A minibinder against a DUF1292 domain-containing protein

A strand tryptophan marks the binding site on the target, a DUF1292 domain-containing protein from Negativicutes. All structures and effects on binding described here come from structure prediction, not from experiment.

Target sequence: MKVRYIGPNQGVDAFTSNKIYAVVGVKVPWIKIIDDSGEDYVYLINEPRLLDSEVSGKFEIVEDDENGTLKKAFDEAKKWANPN

Starting binder, 93 residues: QNISEEDEEILSEAKELIDQIIAESDEETAEKLREAFGSMDSSGSGDDRKVENVIADLVPEKLAGKAQKLLQLMTRLRTESRKLFKEFLRYLQ

Predicted complex (target, then binder):
Amino acid sequence: MKVRYIGPNQGVDAFTSNKIYAVVGVKVPWIKIIDDSGEDYVYLINEPRLLDSEVSGKFEIVEDDENGTLKKAFDEAKKWANPN
Amino acid sequence: QNISEEDEEILSEAKELIDQIIAESDEETAEKLREAFGSMDSSGSGDDRKVENVIADLVPEKLAGKAQKLLQLMTRLRTESRKLFKEFLRYLQ
Repeated sequence: MKVRYIGPNQGVDAFTSNKIYAVVGVKVPWIKIIDDSGEDYVYLINEPRLLDSEVSGKFEIVEDDENGTLKKAFDEAKKWANPN
Repeated sequence: QNISEEDEEILSEAKELIDQIIAESDEETAEKLREAFGSMDSSGSGDDRKVENVIADLVPEKLAGKAQKLLQLMTRLRTESRKLFKEFLRYLQ
């Protein structure tokens, strides 16, 4: 499973614009990604940013599994962005 | 340093949320959370971002809403007051 980061570069060792990252875990509302540091960290599906970032980017699904795990997680995370 | 009342309230809410998550988790999950938090401090490598991994990995889906709110509060603390964020990390232990 893989996602592309769309947005400004995030920190030195987190995300680079238009780069593709391997997803190693999915648990709504998070995904676990091997970022530019080479280590795994959790990021909110709807708001992938570092601690001191003023601007959040977004993830685009590049490669999903046969069950659509990323698609299902992204759809469910939209509900978390607008909690009751 | 100037620590606002808002920052202290965020810290208090974060403490309350992690306490609720632990109390509402089954005993196995609660024990894993406590062990992981203690183990992070003893490893001493200084990457405090792994705390979010521990919470996201271990918290059951039924408590994911509380965990999301907690991680949002932790992000605000880390951004606005490093001192209070470190106090929160000590509280976890």

That tryptophan, Trp30, initially meets binder Ala56, Ala67 and Leu71. The binder's third helix lies along the target strand containing Asp40, Tyr41 and Val42, while its fourth helix reaches from target Trp80 to the loop carrying Leu51. Each variant is made from, and compared with, the best design so far, called the working design.

(1) N53T replaces a helix 3 asparagine that hydrogen-bonds to the backbone of target Asp40 and Val42 and rests against Tyr41 and Val42. Adding this mutation to the binder should make binding weaker, according to the prediction. No reliable pose emerges, so the new contacts are unknown. The shorter threonine may be unable to supply both backbone bonds.

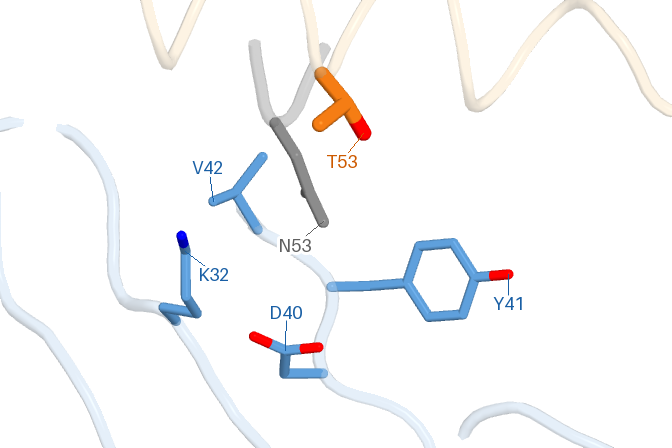
N53T near target Asp40, Tyr41 and Val42, with the old side chain in gray, the new one in orange and target residues in blue. Each close-up shows one of several predicted models, with close polar atoms joined by dashes; only those that persist from model to model count as bonds in the text.

(2) E31A removes a helix 2 glutamate that has no persistent contact with the target. It yields a binder predicted to grip about as firmly as the working design. Alanine makes no lasting contact either, as expected for a position away from the interface. The starting sequence is retained.

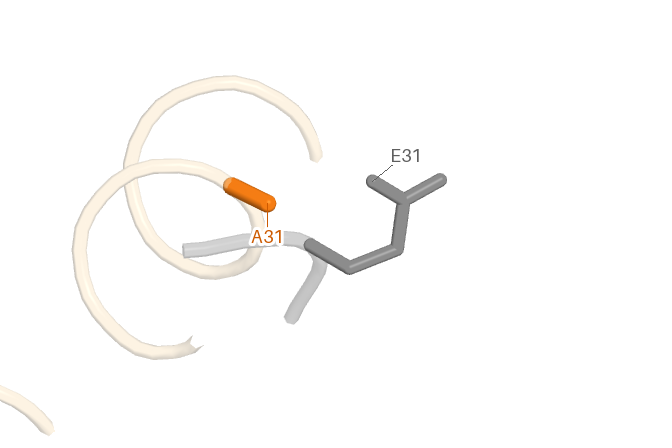
E31A, with no target residue near enough to be shown.

(3) T75V exchanges a hydroxyl for a methyl group in helix 4, where the threonine only grazes target Leu51. The mutation greatly strengthens the predicted interaction and is carried forward. Val75 sits against target Leu51 and Asp52, and a fully nonpolar side chain probably suits the leucine better. Elsewhere, binder Arg49 gains contact with target Leu50, and binder Glu52 with target Val42 and Leu51. Some contacts are given up, including that of binder Leu71 with target Trp30, so the benefit may partly reflect a wider resettling.

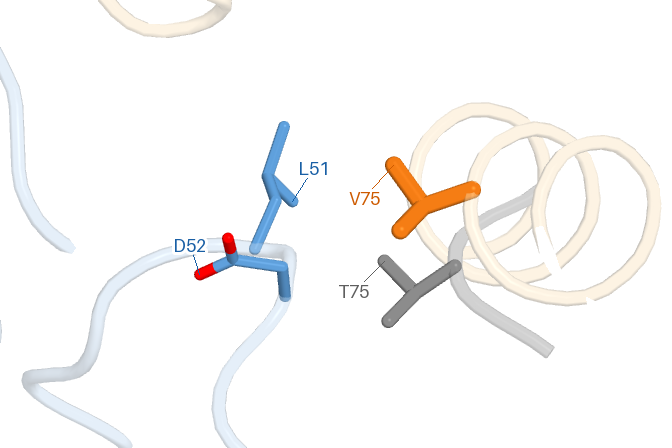
T75V beside target Leu51 and Asp52, with the previous binder overlaid on the new pose.

(4) K50M removes the charge from a helix 3 lysine that, in the working design, leans on target Tyr41. The modelled complex is likely about as tight as before, and the mutation is not kept. Methionine lies against the same ring, which suggests that the aliphatic part of lysine provides this contact.

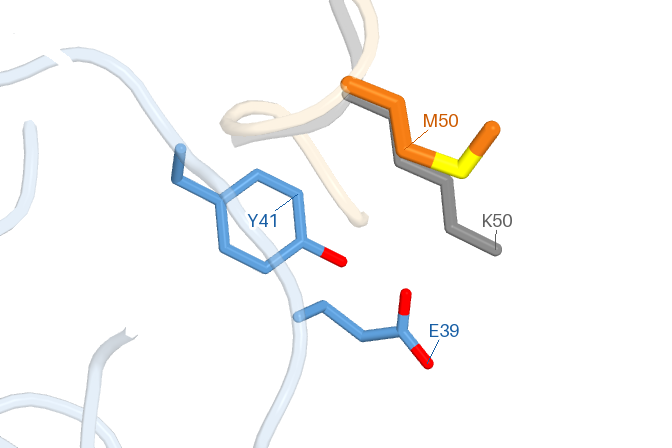
K50M with target Glu39 and Tyr41.

(5) D57E lengthens a helix 3 aspartate that is in marginal contact with target Lys27 and Lys32. For predicted binding, the mutation is inconsequential, and Asp57 stays. Glu57 hydrogen-bonds to target Lys27 through its backbone, which requires no particular side chain. Either acid appears acceptable beside the two lysines.

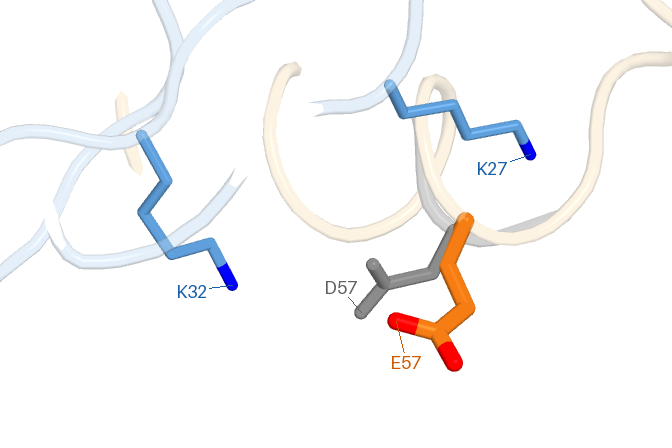
D57E with target Lys27 and Lys32.

(6) A56P alters a helix 3 alanine that nestles against target Trp30 and Val42 and bonds through its backbone to Lys27. Introducing proline is expected to make binding much weaker, so alanine is retained. Pro56 preserves these contacts, while binder Ile55 gains target Trp30 and binder Glu52 loses target Val42. These shifts hardly explain so large an effect. Proline lacks an amide hydrogen and may strain the helix.

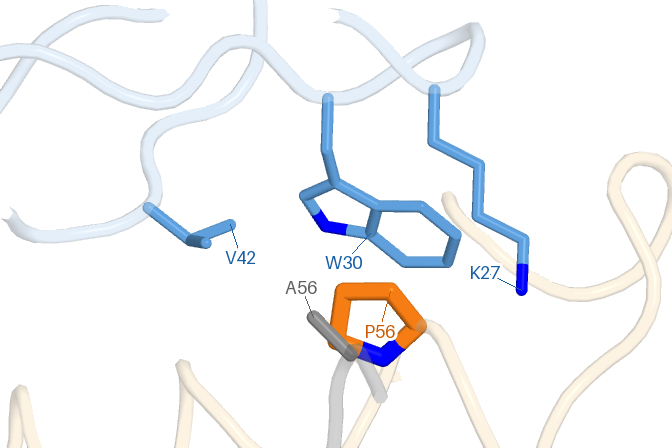
A56P among target Lys27, Trp30 and Val42.

(7) N53T is now made in the Val75 background, where Asn53 bonds to the backbone of target Asp40 and Val42 and touches Tyr41. The resulting binder is predicted to hold the target about as firmly as the working design and is not adopted. Thr53 keeps the Val42 bond and contacts Tyr41 and Val42, but loses the Asp40 bond. Gains elsewhere, such as a hydrogen bond from binder Arg49 to target Tyr43, may offset this and other losses.

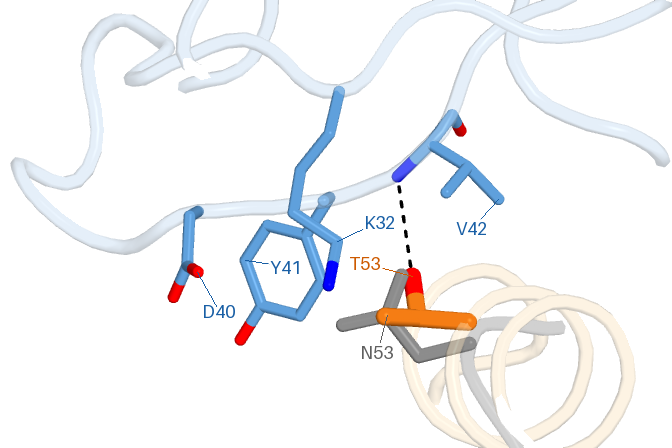
N53T in the Val75 background, with target Asp40, Tyr41 and Val42.

(8) R49N replaces a helix 3 arginine that forms salt bridges with target Asp13 and Asp35, bonds to the Asp13 backbone and lies against Tyr41 and Leu50. The mutation weakens the computed interaction and is discarded. Asn49 retains only the Tyr41 contact, and binder Lys50 loses its own contact with that ring. A short, neutral side chain presumably can neither reach nor compensate the two aspartates.

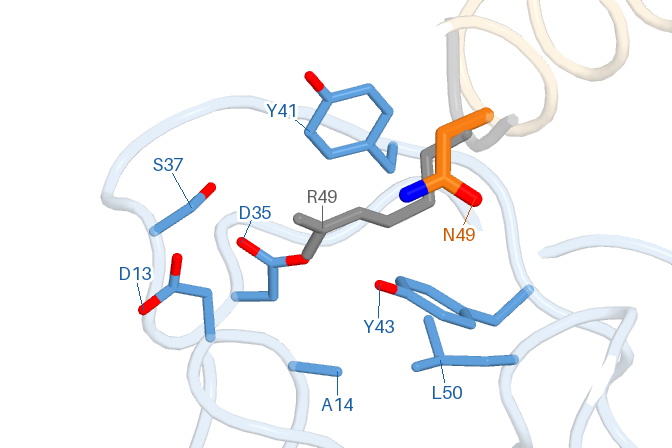
R49N with target Asp13, Asp35, Tyr41 and Leu50.

(9) D57R reverses the charge of the binder aspartate that skims target Lys27 and Lys32. The complex is predicted to be far looser than with the working design, which stands. The binder cannot be placed with confidence, leaving no contacts to inspect. Repulsion between arginine and the lysines is a plausible cause, consistent with the tolerance of glutamate here.

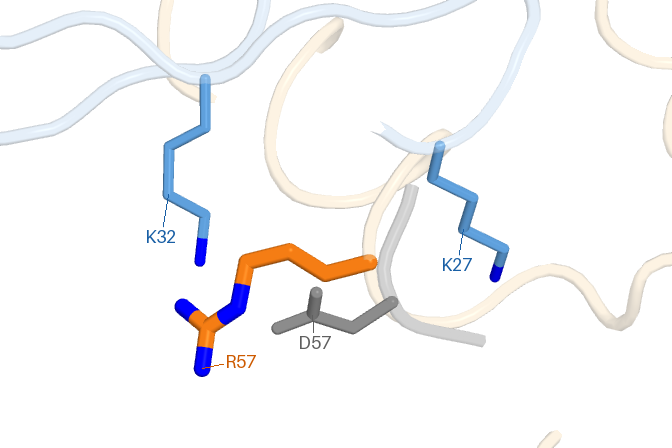
D57R with target Lys27 and Lys32.

(10) K50I puts a branched hydrophobic residue in place of the binder lysine resting on target Tyr41. For binding, the mutation is computed to make little difference, and it is not kept. Isoleucine contacts Tyr41, as lysine and methionine do. Some nonpolar surface seems sufficient at this position, with or without a charge.

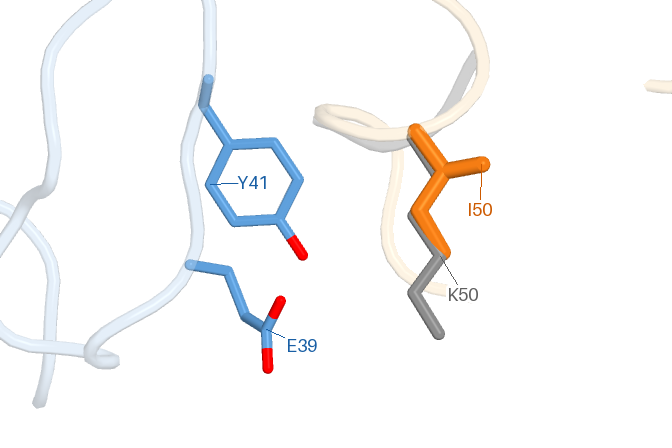
K50I with target Glu39 and Tyr41.

(11) R49E substitutes an acid for the binder arginine that pairs with target Asp13 and Asp35. This mutation should make predicted binding much weaker, and Arg49 stays. Glu49 touches only target Tyr41, and binder Asn53 shifts its packing from target Tyr41 to Val42. Asparagine merely removes the attraction to the aspartates, whereas glutamate probably adds repulsion, which would explain the larger penalty.

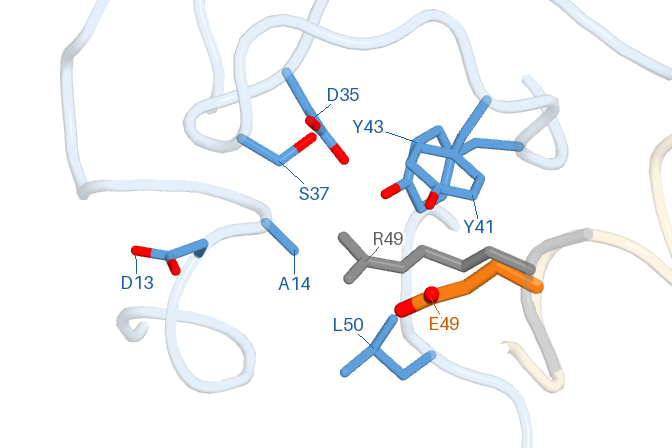
R49E with target Asp13, Asp35, Tyr41 and Leu50.

(12) G65Y adds an aromatic side chain to helix 4, where glycine scarcely reaches target Trp80. It yields a binder predicted to grip more firmly, and this becomes the working design. Tyr65 fits against target Pro29, Leu44 and Trp80 and hydrogen-bonds to Asn46. Hydrogen bonds also appear between binder Glu61 and target Trp80, and between binder Gln72 and the target's own Arg49. The ring likely covers a nonpolar patch that glycine leaves open, while its hydroxyl finds a polar partner.

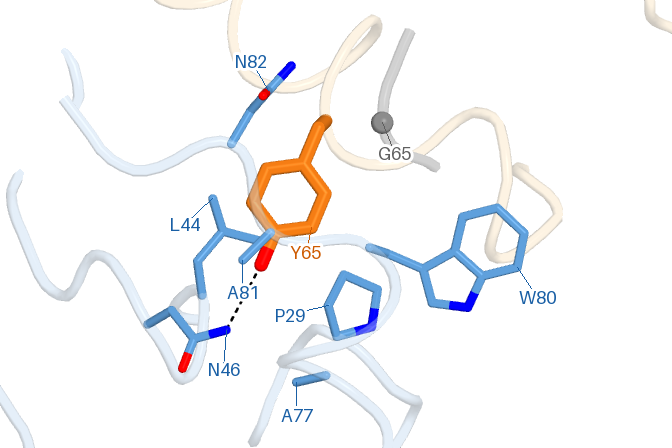
G65Y with target Pro29, Leu44, Asn46 and Trp80.

(13) E61D shortens a helix 4 glutamate that contacts target Val28, both touches and hydrogen-bonds to Trp80, and lies near the like-charged Glu76. The mutation weakens the modelled interaction and is dropped. Asp61 still touches Trp80 but loses the hydrogen bond and the Val28 contact. The reach of glutamate apparently outweighs any cost of approaching Glu76.

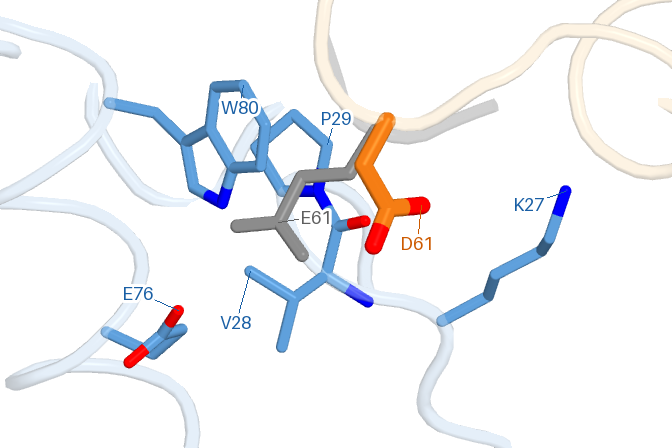
E61D with target Val28, Glu76 and Trp80.

(14) N53T is made with both Tyr65 and Val75 present, where Asn53 still bonds to the backbone of target Asp40 and Val42 and contacts Tyr41. The predicted complex is likely looser than with the working design, so asparagine remains. Thr53 engages only Val42. Binder Asp57 trades its backbone bond to target Lys27 for a salt bridge with Lys32, and binder Glu61 loses target Val28. Threonine lacks the Asp40 bond in both available poses, and whether that loss is offset seems to depend on the surrounding interface.

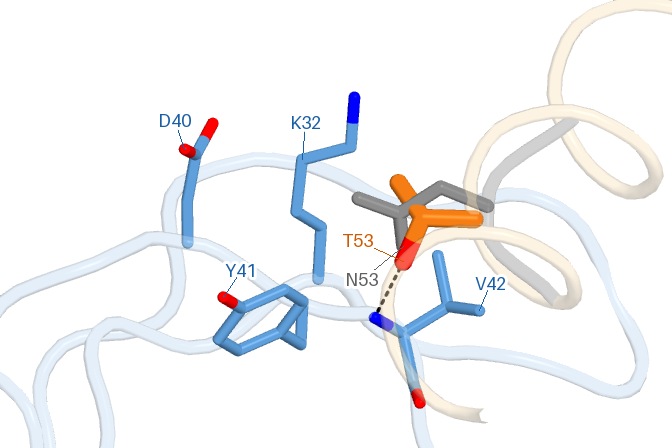
N53T in the Tyr65 and Val75 background, with target Lys32, Asp40, Tyr41 and Val42.

(15) Q72E places a charge on a helix 4 glutamine that hydrogen-bonds to target Arg49 and rests on target Leu51. For predicted binding, the mutation is harmful, and it is not retained. Glu72 forms a salt bridge with target Arg49, but it also lies near target Glu47 and no longer contacts Leu51. Repulsion and lost packing may outweigh both the ion pair and a new hydrogen bond between binder Gln68 and target Trp30.

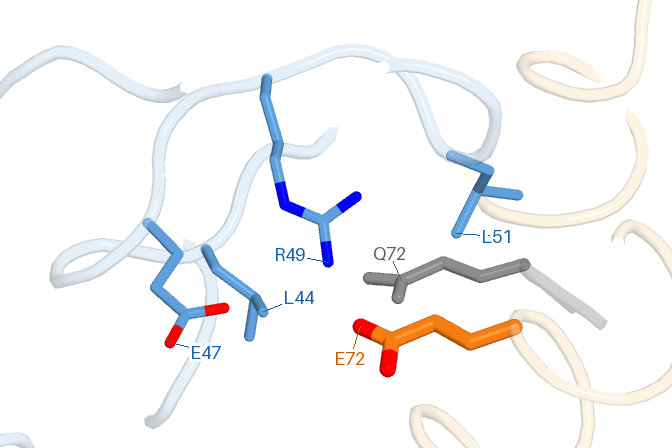
Q72E with target Glu47, Arg49 and Leu51.

(16) K62H replaces a helix 4 lysine that just brushes target Trp80. The variant is expected to grip about as firmly as the working design, which is unchanged. His62 does settle against Trp80, but this contact may be too peripheral to add much.

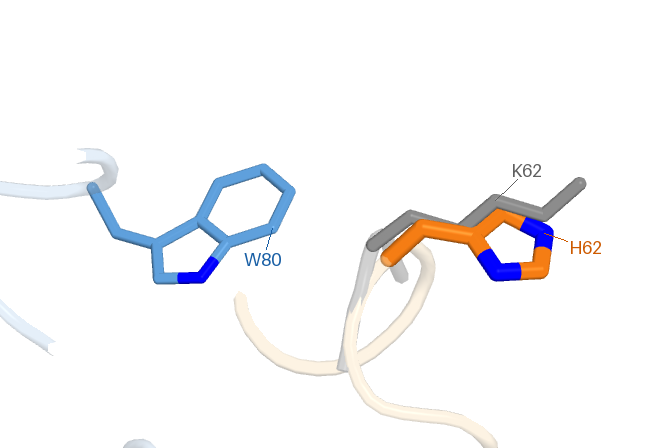
K62H beside target Trp80.

(17) A64F enlarges a helix 4 alanine seated against target Pro29 and Trp30. The mutation greatly weakens the predicted interaction and is discarded. Phe64 keeps both contacts and adds target Leu44. However, binder Arg49 loses its bond to the target Asp13 backbone, binder Asp57 its backbone bond to target Lys27, and binder Val59 its contact with target Trp30. The bulky ring probably wedges the surfaces apart.

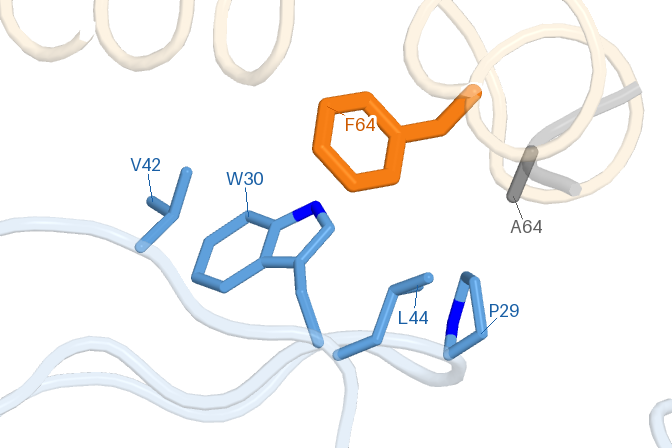
A64F with target Pro29, Trp30, Val42 and Leu44.

The best design overall carries G65Y and T75V. Its interface is modelled with confidence, and it is predicted to bind far better than the starting binder.

Final sequence: QNISEEDEEILSEAKELIDQIIAESDEETAEKLREAFGSMDSSGSGDDRKVENVIADLVPEKLAYKAQKLLQLMVRLRTESRKLFKEFLRYLQ

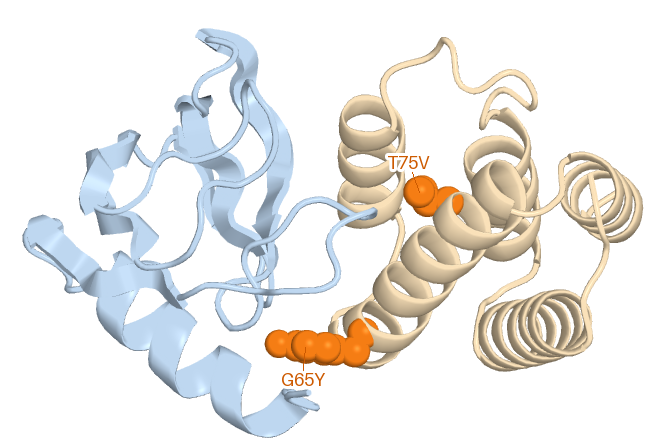
The final complex, with the target in pale blue, the binder in pale orange and the side chains introduced by G65Y and T75V as orange spheres.

The predictions favor a binder that engages this target through helices 3 and 4. On helix 3, they favor arginine at position 49 to pair with target Asp13 and Asp35, asparagine at 53 to bond to the backbone of target Asp40 and Val42, and alanine at 56 against target Trp30 and Val42. Position 57 accepts either acid beside the target lysines, and position 50 accepts lysine, methionine or isoleucine.

On helix 4, the preferred residues are tyrosine at 65 to cover target Pro29, Leu44 and Trp80, and valine at 75 against target Leu51. These are supported by a glutamate at 61 long enough to bond to target Trp80, a small alanine at 64, and a neutral glutamine at 72. The predictions disfavor a short neutral or acidic residue at 49, threonine at 53, proline at 56, arginine at 57, a shorter acid at 61, aromatic bulk at 64 and an acid at 72. Added nonpolar surface appears most useful where a small binder residue falls just short of a hydrophobic patch, and costly where the two surfaces already fit closely.